# Reading a nanobody interface with a cysteine hydrolase

The target is a cysteine hydrolase from Paracoccaceae, possibly one domain of it: MQVLSHRTLHLVIDMQRLFAEDHGWQVPSIAAILPNVRRLCAAHPEAAIYSRFLTPPVPEAAKGQWRSLYRAYPQVTGLERGILDLVPELQALAAHGRILDKTTYSVFPALKLPPGTDTVIFSGAETDACVLASLLGAVDKGLRVILARDAVTSSDMAAHEATLDMIARRLPCQVELAATDDILRAWA

The starting binder is a nanobody: QVQLVESGGGLVQPGGSLRLSCAASGFTFSKYSMTWVRQAPGKGPEWIATIVSSGNAKYDDSTKGRFTISRDNAKNTLYLQMTSLKPEDTALYYCAKIDGMGGSREQMIRRYRGPGTQVTVSS

Co-folded model of the target and the binder:
Amino acid sequence: MQVLSHRTLHLVIDMQRLFAEDHGWQVPSIAAILPNVRRLCAAHPEAAIYSRFLTPPVPEAAKGQWRSLYRAYPQVTGLERGILDLVPELQALAAHGRILDKTTYSVFPALKLPPGTDTVIFSGAETDACVLASLLGAVDKGLRVILARDAVTSSDMAAHEATLDMIARRLPCQVELAATDDILRAWA
Amino acid sequence: QVQLVESGGGLVQPGGSLRLSCAASGFTFSKYSMTWVRQAPGKGPEWIATIVSSGNAKYDDSTKGRFTISRDNAKNTLYLQMTSLKPEDTALYYCAKIDGMGGSREQMIRRYRGPGTQVTVSS
């Protein structure tokens, strides 16, 4: 793959206790990707932006169809604040980067890209939800998009594989699917 | 390979009590949230209660105070203790496994649920 520019960001999507532990929306395979996510974060710690998906105190605090979602999953509302924190394994690395809080699947309603950003790398969860929504936002902005295929996961592995396949078929000119090792070799 | 088998349903008089069980296999039960839902004839599924792996529980308002969800992680078993039963509690009761951010409750229930156990409260 082509060498990554010095204007590359790493978007670490929702690597939170909320999903790694069981608080009502567990993604058990986060443990499996965590080594590769850490390797990507450690390569350029200041280039990492860590999103956190924030759930509301009660379903009624959400708007529109988000309210309907939280009425279906009231167990993820009213959580202790620490449950929304990044997993412990990323906290030291995150101190060198930036935390981005969001209430949407995509990071882009909340994210203001630094001027001159030309490339984004995605890792985290869930491949078919927050990762996908954010990836499509980056494509719409004309960025070089790199998806670390061995550093993203989902609670539904069939949906994960279907999402990777759809990206590969639909967006081959705009999105690079790559292994963590290949990304690290290109990211000096 | 997820398997859930509900039991403990039956015919009961109004005001009576029942304890439903859900035997789980094919996954690490202690690591997942579990839920009870019910479906009466001609109606959509109705959520009853959810218990997370730590034991914290949330309940629908219509059954709060009458029904208690619990789990025995050593036995891979989920329970629903029902008291003060009413004719409107007559339904097929299902347990279900919860993971990840889901779609509708119907989609999640269809994905990881058992065959159900019938509860009939005769007036």

The site includes the target's D22 to P28 stretch, a largely helical patch around Y73, the aromatic F53 and Y105, and loops bearing the acids E126, D128 and D156. Numbering is sequential along each chain. All structures and binding effects here are computed, and none is measured. Each round is compared with the reference, the best design so far.

## Round 1: S53->D

Problem: What happens when this CDR2 serine becomes aspartate?

Solution: The calculation strongly disfavors it. Binder S53 rests against target D22 and hydrogen-bonds to it through backbone and side chain, while the variant has no reliable pose. Repulsion between neighboring carboxylates is a likely cause.

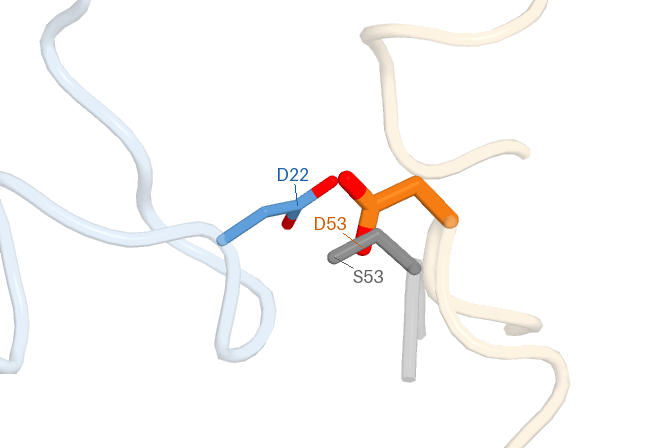
S53->D beside target D22, with the old side chain gray, the new one orange and target residues blue. In every panel, a dashed line is a polar contact in that particular model; the text counts only contacts that most of the models share.

## Round 2: V52->W

Problem: How does tryptophan fare next door in CDR2?

Solution: It is disfavored. Binder V52 only grazes target D22, H23 and G24, and with tryptophan the binder cannot be placed confidently. There may be too little room for an indole.

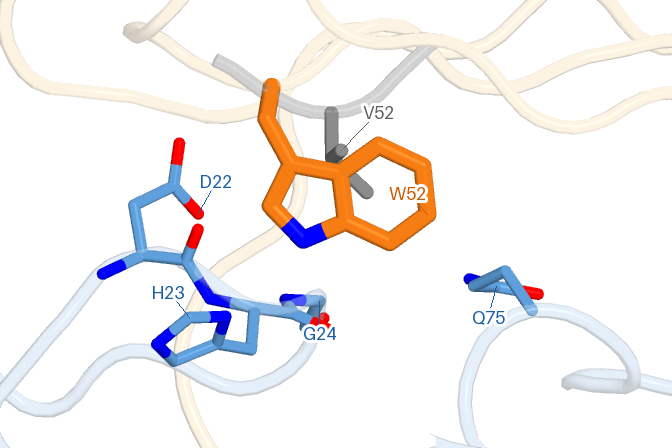
V52->W with target D22, H23, G24 and Q75.

## Round 3: K58->N + M101->Y

Problem: What follows from asparagine in CDR2 and tyrosine in CDR3?

Solution: The pair is heavily disfavored. In the reference, binder K58 hydrogen-bonds to the backbone of target P74 and T77, and binder M101 nestles among target F19, W25, F53 and Y105. No dependable pose emerges afterward. A rigid ring may fit that aromatic pocket poorly, but either substitution could be responsible.

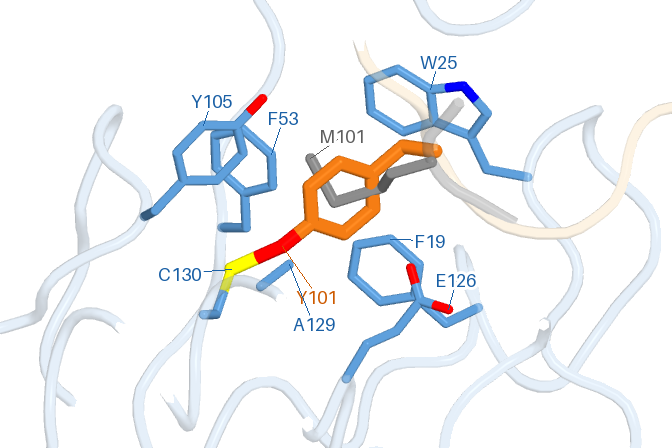
M101->Y with target F19, W25, F53, Y105 and E126.

## Round 4: N56->R

Problem: What does arginine do at this CDR2 position?

Solution: It is favored and joins the reference. Binder N56 has no lasting contact, whereas arginine hydrogen-bonds to the backbone of target H23 and Q75. Its longer reach apparently outweighs the loss of the bond from binder K58 to target P74.

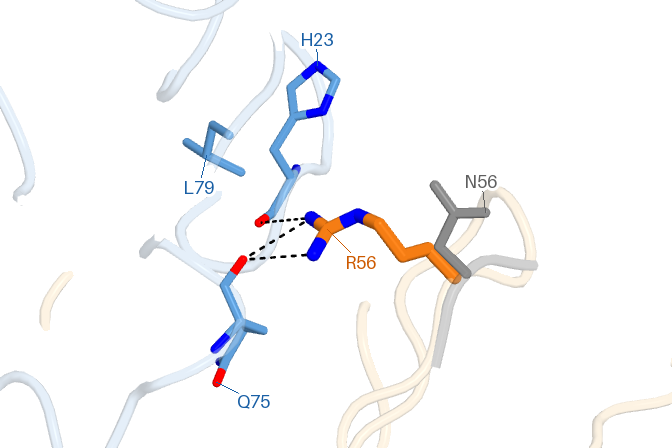
N56->R with target H23, Q75 and L79.

## Round 5: T50->S

Problem: Does removing a methyl group in CDR2 matter?

Solution: Yes, the calculation disfavors it. Both threonine and serine lie against target Q75, so the contacts leave the difference unexplained.

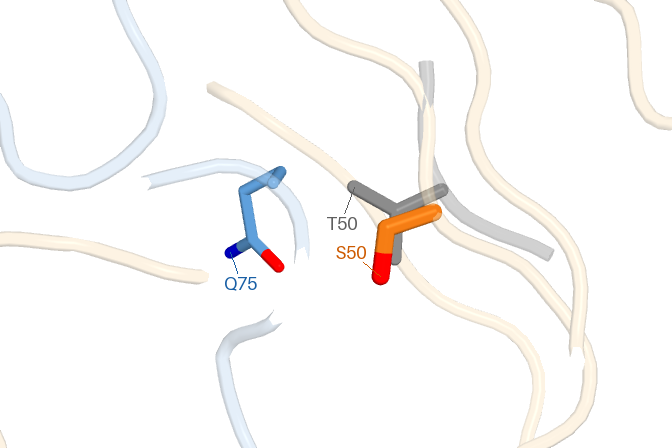
T50->S beside target Q75.

## Round 6: A57->T

Problem: What if this CDR2 alanine becomes threonine?

Solution: The calculation is essentially indifferent, and the reference keeps alanine. Neither residue touches the target steadily. Binder V52 settles against target D22, without evident benefit.

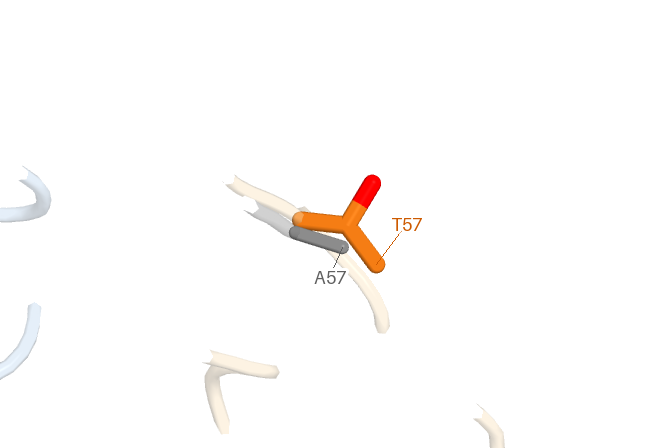
A57->T, with no target residue near enough to draw.

## Round 7: G103->L

Problem: How does leucine compare with glycine here in CDR3?

Solution: Leucine is disfavored. The backbone hydrogen bond to target Y73 survives, but binder G100 loses its bond to target W25, and binder M101 loses its packing with target F53 and its bond to target E126. The added side chain seems to displace the neighboring loop.

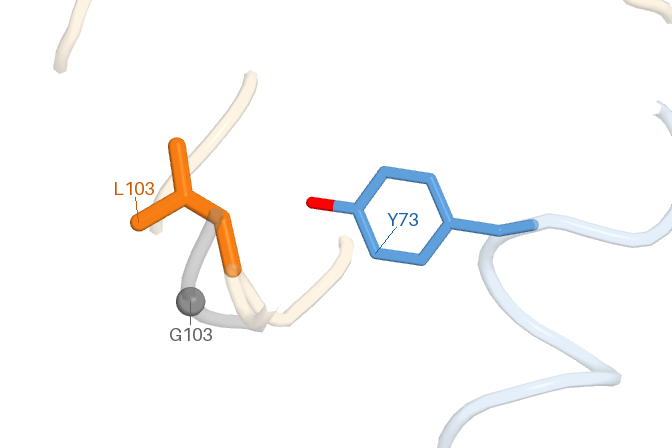
G103->L beside target Y73.

## Round 8: T50->Y + G102->F

Problem: What comes of adding aromatic rings to both CDR2 and CDR3?

Solution: This is strongly disfavored. Beforehand, binder T50 leans on target Q75 and binder G102 brushes target Y73; afterward the pose is uncertain. Crowding is plausible, though neither ring is tested alone.

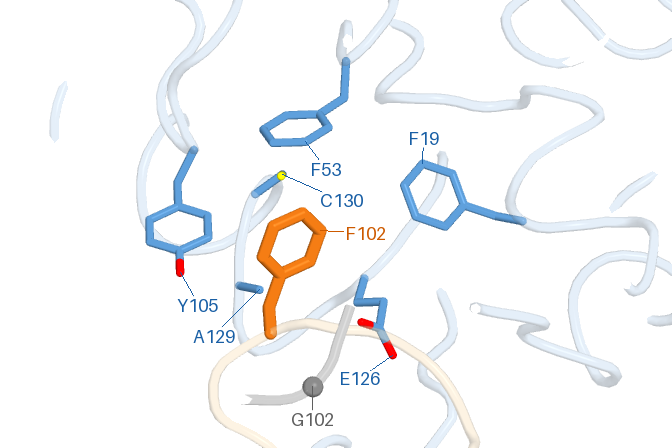
G102->F with target F19, F53, Y105 and E126, the old binder overlaid on the new pose.

## Round 9: K31->G + G100->S

Problem: What if CDR1 gains a glycine while CDR3 gives one up?

Solution: The calculation disfavors the exchange. Binder position 31 skims target D22 and Q26 either way. Binder G100 makes backbone hydrogen bonds to target W25 and Q26, but serine keeps only faint contacts, and binder M101 loses its bond to target E126. This suggests that the loop needs glycine at 100, although the pairing prevents proof.

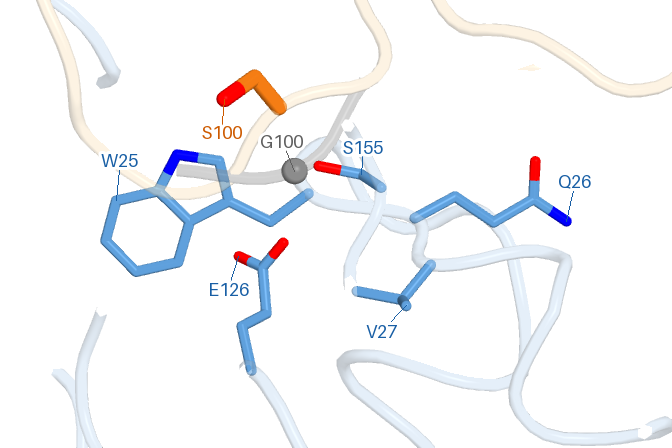
G100->S with target W25, Q26, V27, E126 and S155.

## Round 10: Y32->R + S33->I

Problem: How do arginine and isoleucine fare side by side in CDR1?

Solution: They are disfavored by a wide margin. Binder Y32 normally lies on target P28, and binder S33 hydrogen-bonds to target D22. The variant lacks a trustworthy pose. Isoleucine has no hydroxyl to offer that acid, and losing the tyrosine ring may also matter.

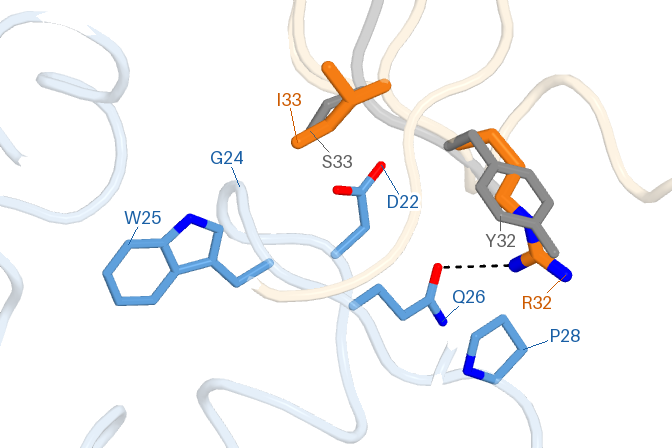
Y32->R + S33->I with target D22, G24, W25, Q26 and P28.

## Round 11: S33->T + G100->D

Problem: What about threonine in CDR1 with aspartate in CDR3?

Solution: The calculation strongly disfavors them. The reference bonds to target D22 through binder S33 and to target W25 and Q26 through binder G100, while the variant cannot be positioned reliably. Threonine retains a hydroxyl, so aspartate is the likelier culprit, but that is an inference.

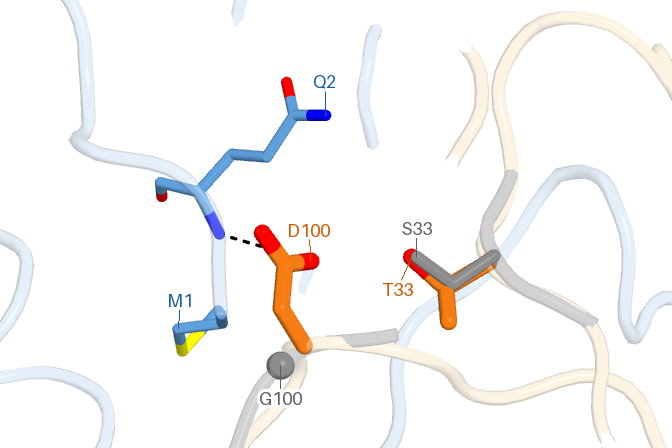
S33->T + G100->D with target M1 and Q2, the old binder overlaid on the new pose.

## Round 12: S33->L + G100->M

Problem: Do hydrophobic residues at the same positions behave differently?

Solution: They too are heavily disfavored. The same hydrogen-bonding residues are replaced, and again no convincing pose results. Every pair altering binder S33 or G100 fares poorly, consistent with tight space at both.

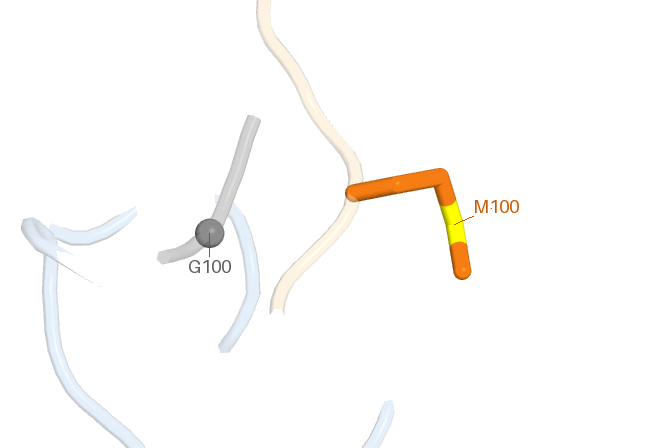
G100->M, the old binder overlaid on the new pose, with no target residue near enough to draw.

## Round 13: D99->S + R105->L

Problem: What happens when CDR3 sheds two opposite charges?

Solution: The calculation favors the pair, and both enter the reference. Binder position 99 lightly touches target Q26 and S155 before and after. Binder L105 keeps arginine's packing against target A72 but gives up the hydrogen bond to its backbone. These contacts do not explain the gain. Removing an acid near an acidic surface might help, but neither substitution is isolated.

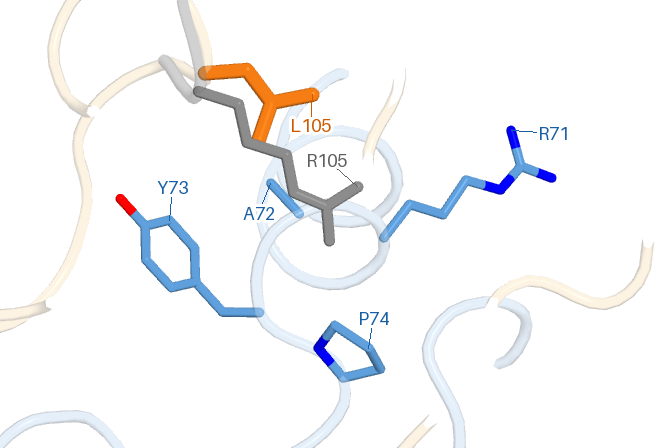
R105->L with target R71, A72, Y73 and P74.

## Round 14: M101->H + M108->N

Problem: How do polar residues compare with these CDR3 methionines?

Solution: They are strongly disfavored. Binder H101 adds a hydrogen bond to target E126 but loses packing with target F53 and Y105. Binder N108 hydrogen-bonds to target Y73 instead of packing against it. Binder G100 also loses its bond to target W25, and binder L105 its contact with target A72. The new hydrogen bonds apparently cannot repay the lost nonpolar contact.

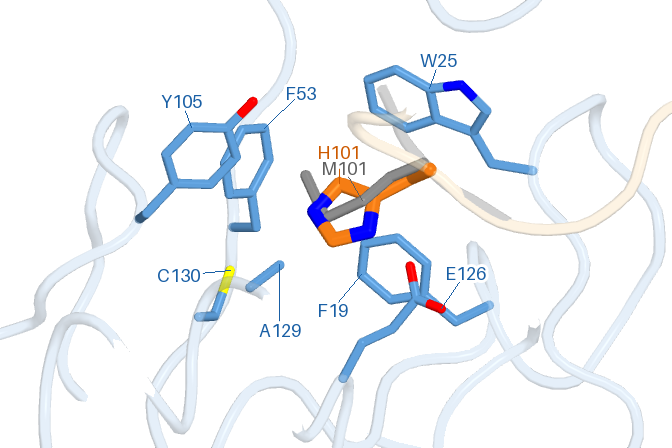
M101->H with target F19, W25, F53, Y105 and E126.

## Round 15: G102->M

Problem: What does methionine do in place of this CDR3 glycine?

Solution: It is disfavored. Like glycine, it merely grazes target W25, L69 and Y73, while binder L105 loses its packing with target A72. The extra bulk seems to find no useful partner.

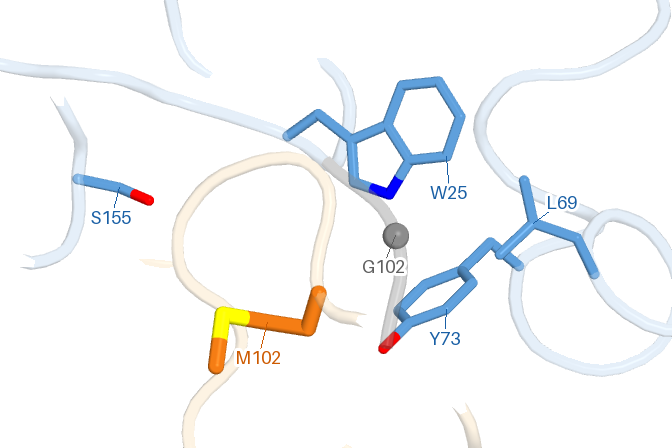
G102->M with target W25, L69, Y73 and S155.

## Round 16: A57->T + G102->R

Problem: What about arginine there, together with threonine in CDR2?

Solution: The pair is favored and becomes the reference. Binder R102 forms salt bridges with target E126, D128 and D156, hydrogen-bonds to target S154 and S155, and bonds through its backbone to target Y73. Binder T57 still has no steady contact, and binder V52 shifts its packing from target Q75 to D22 and H23. Since A57->T alone is neutral in round 6, arginine probably supplies the gain, offering the acids a charge that methionine lacks.

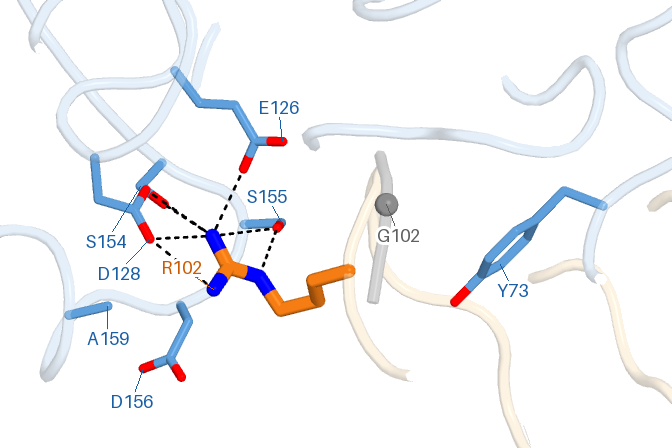
G102->R with target Y73, E126, D128, S154, S155 and D156.

## The resulting design and what the target wants

The best design overall carries N56->R + A57->T + D99->S + G102->R + R105->L. The calculation strongly favors it over the start, and its predicted interface is confident.

Its sequence is: QVQLVESGGGLVQPGGSLRLSCAASGFTFSKYSMTWVRQAPGKGPEWIATIVSSGRTKYDDSTKGRFTISRDNAKNTLYLQMTSLKPEDTALYYCAKISGMRGSLEQMIRRYRGPGTQVTVSS

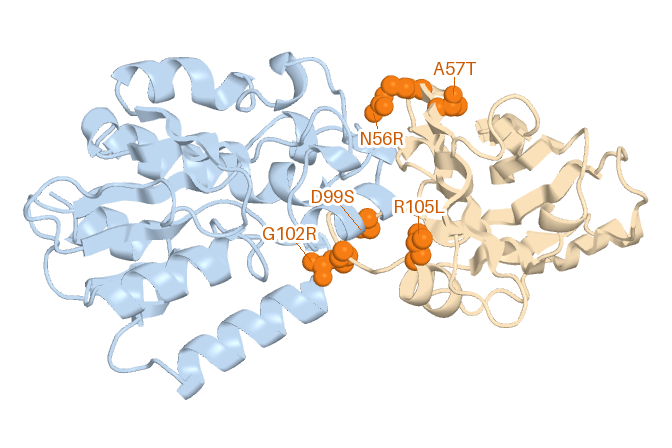
The whole final complex, target pale blue and binder pale orange, with side chains that differ from the start as orange spheres.

The predictions favor a CDR3 that serves two kinds of surface. Binder M101 supplies a flexible hydrophobic chain for target W25, F53 and Y105, while binder R102 meets the acidic cluster. Glycines at binder 100 and 103 appear to preserve the loop's backbone bonds, and binder L105 and M108 cover target A72 and Y73.

In the other loops, they favor small hydroxyl residues at binder 33 and 53 facing target D22, arginine at binder 56 reaching the target backbone, and binder Y32 and T50 against target P28 and Q75. They argue against an acid beside target D22, bulk at binder 52, 100 or 103, and exchanging both contacting methionines for polar residues.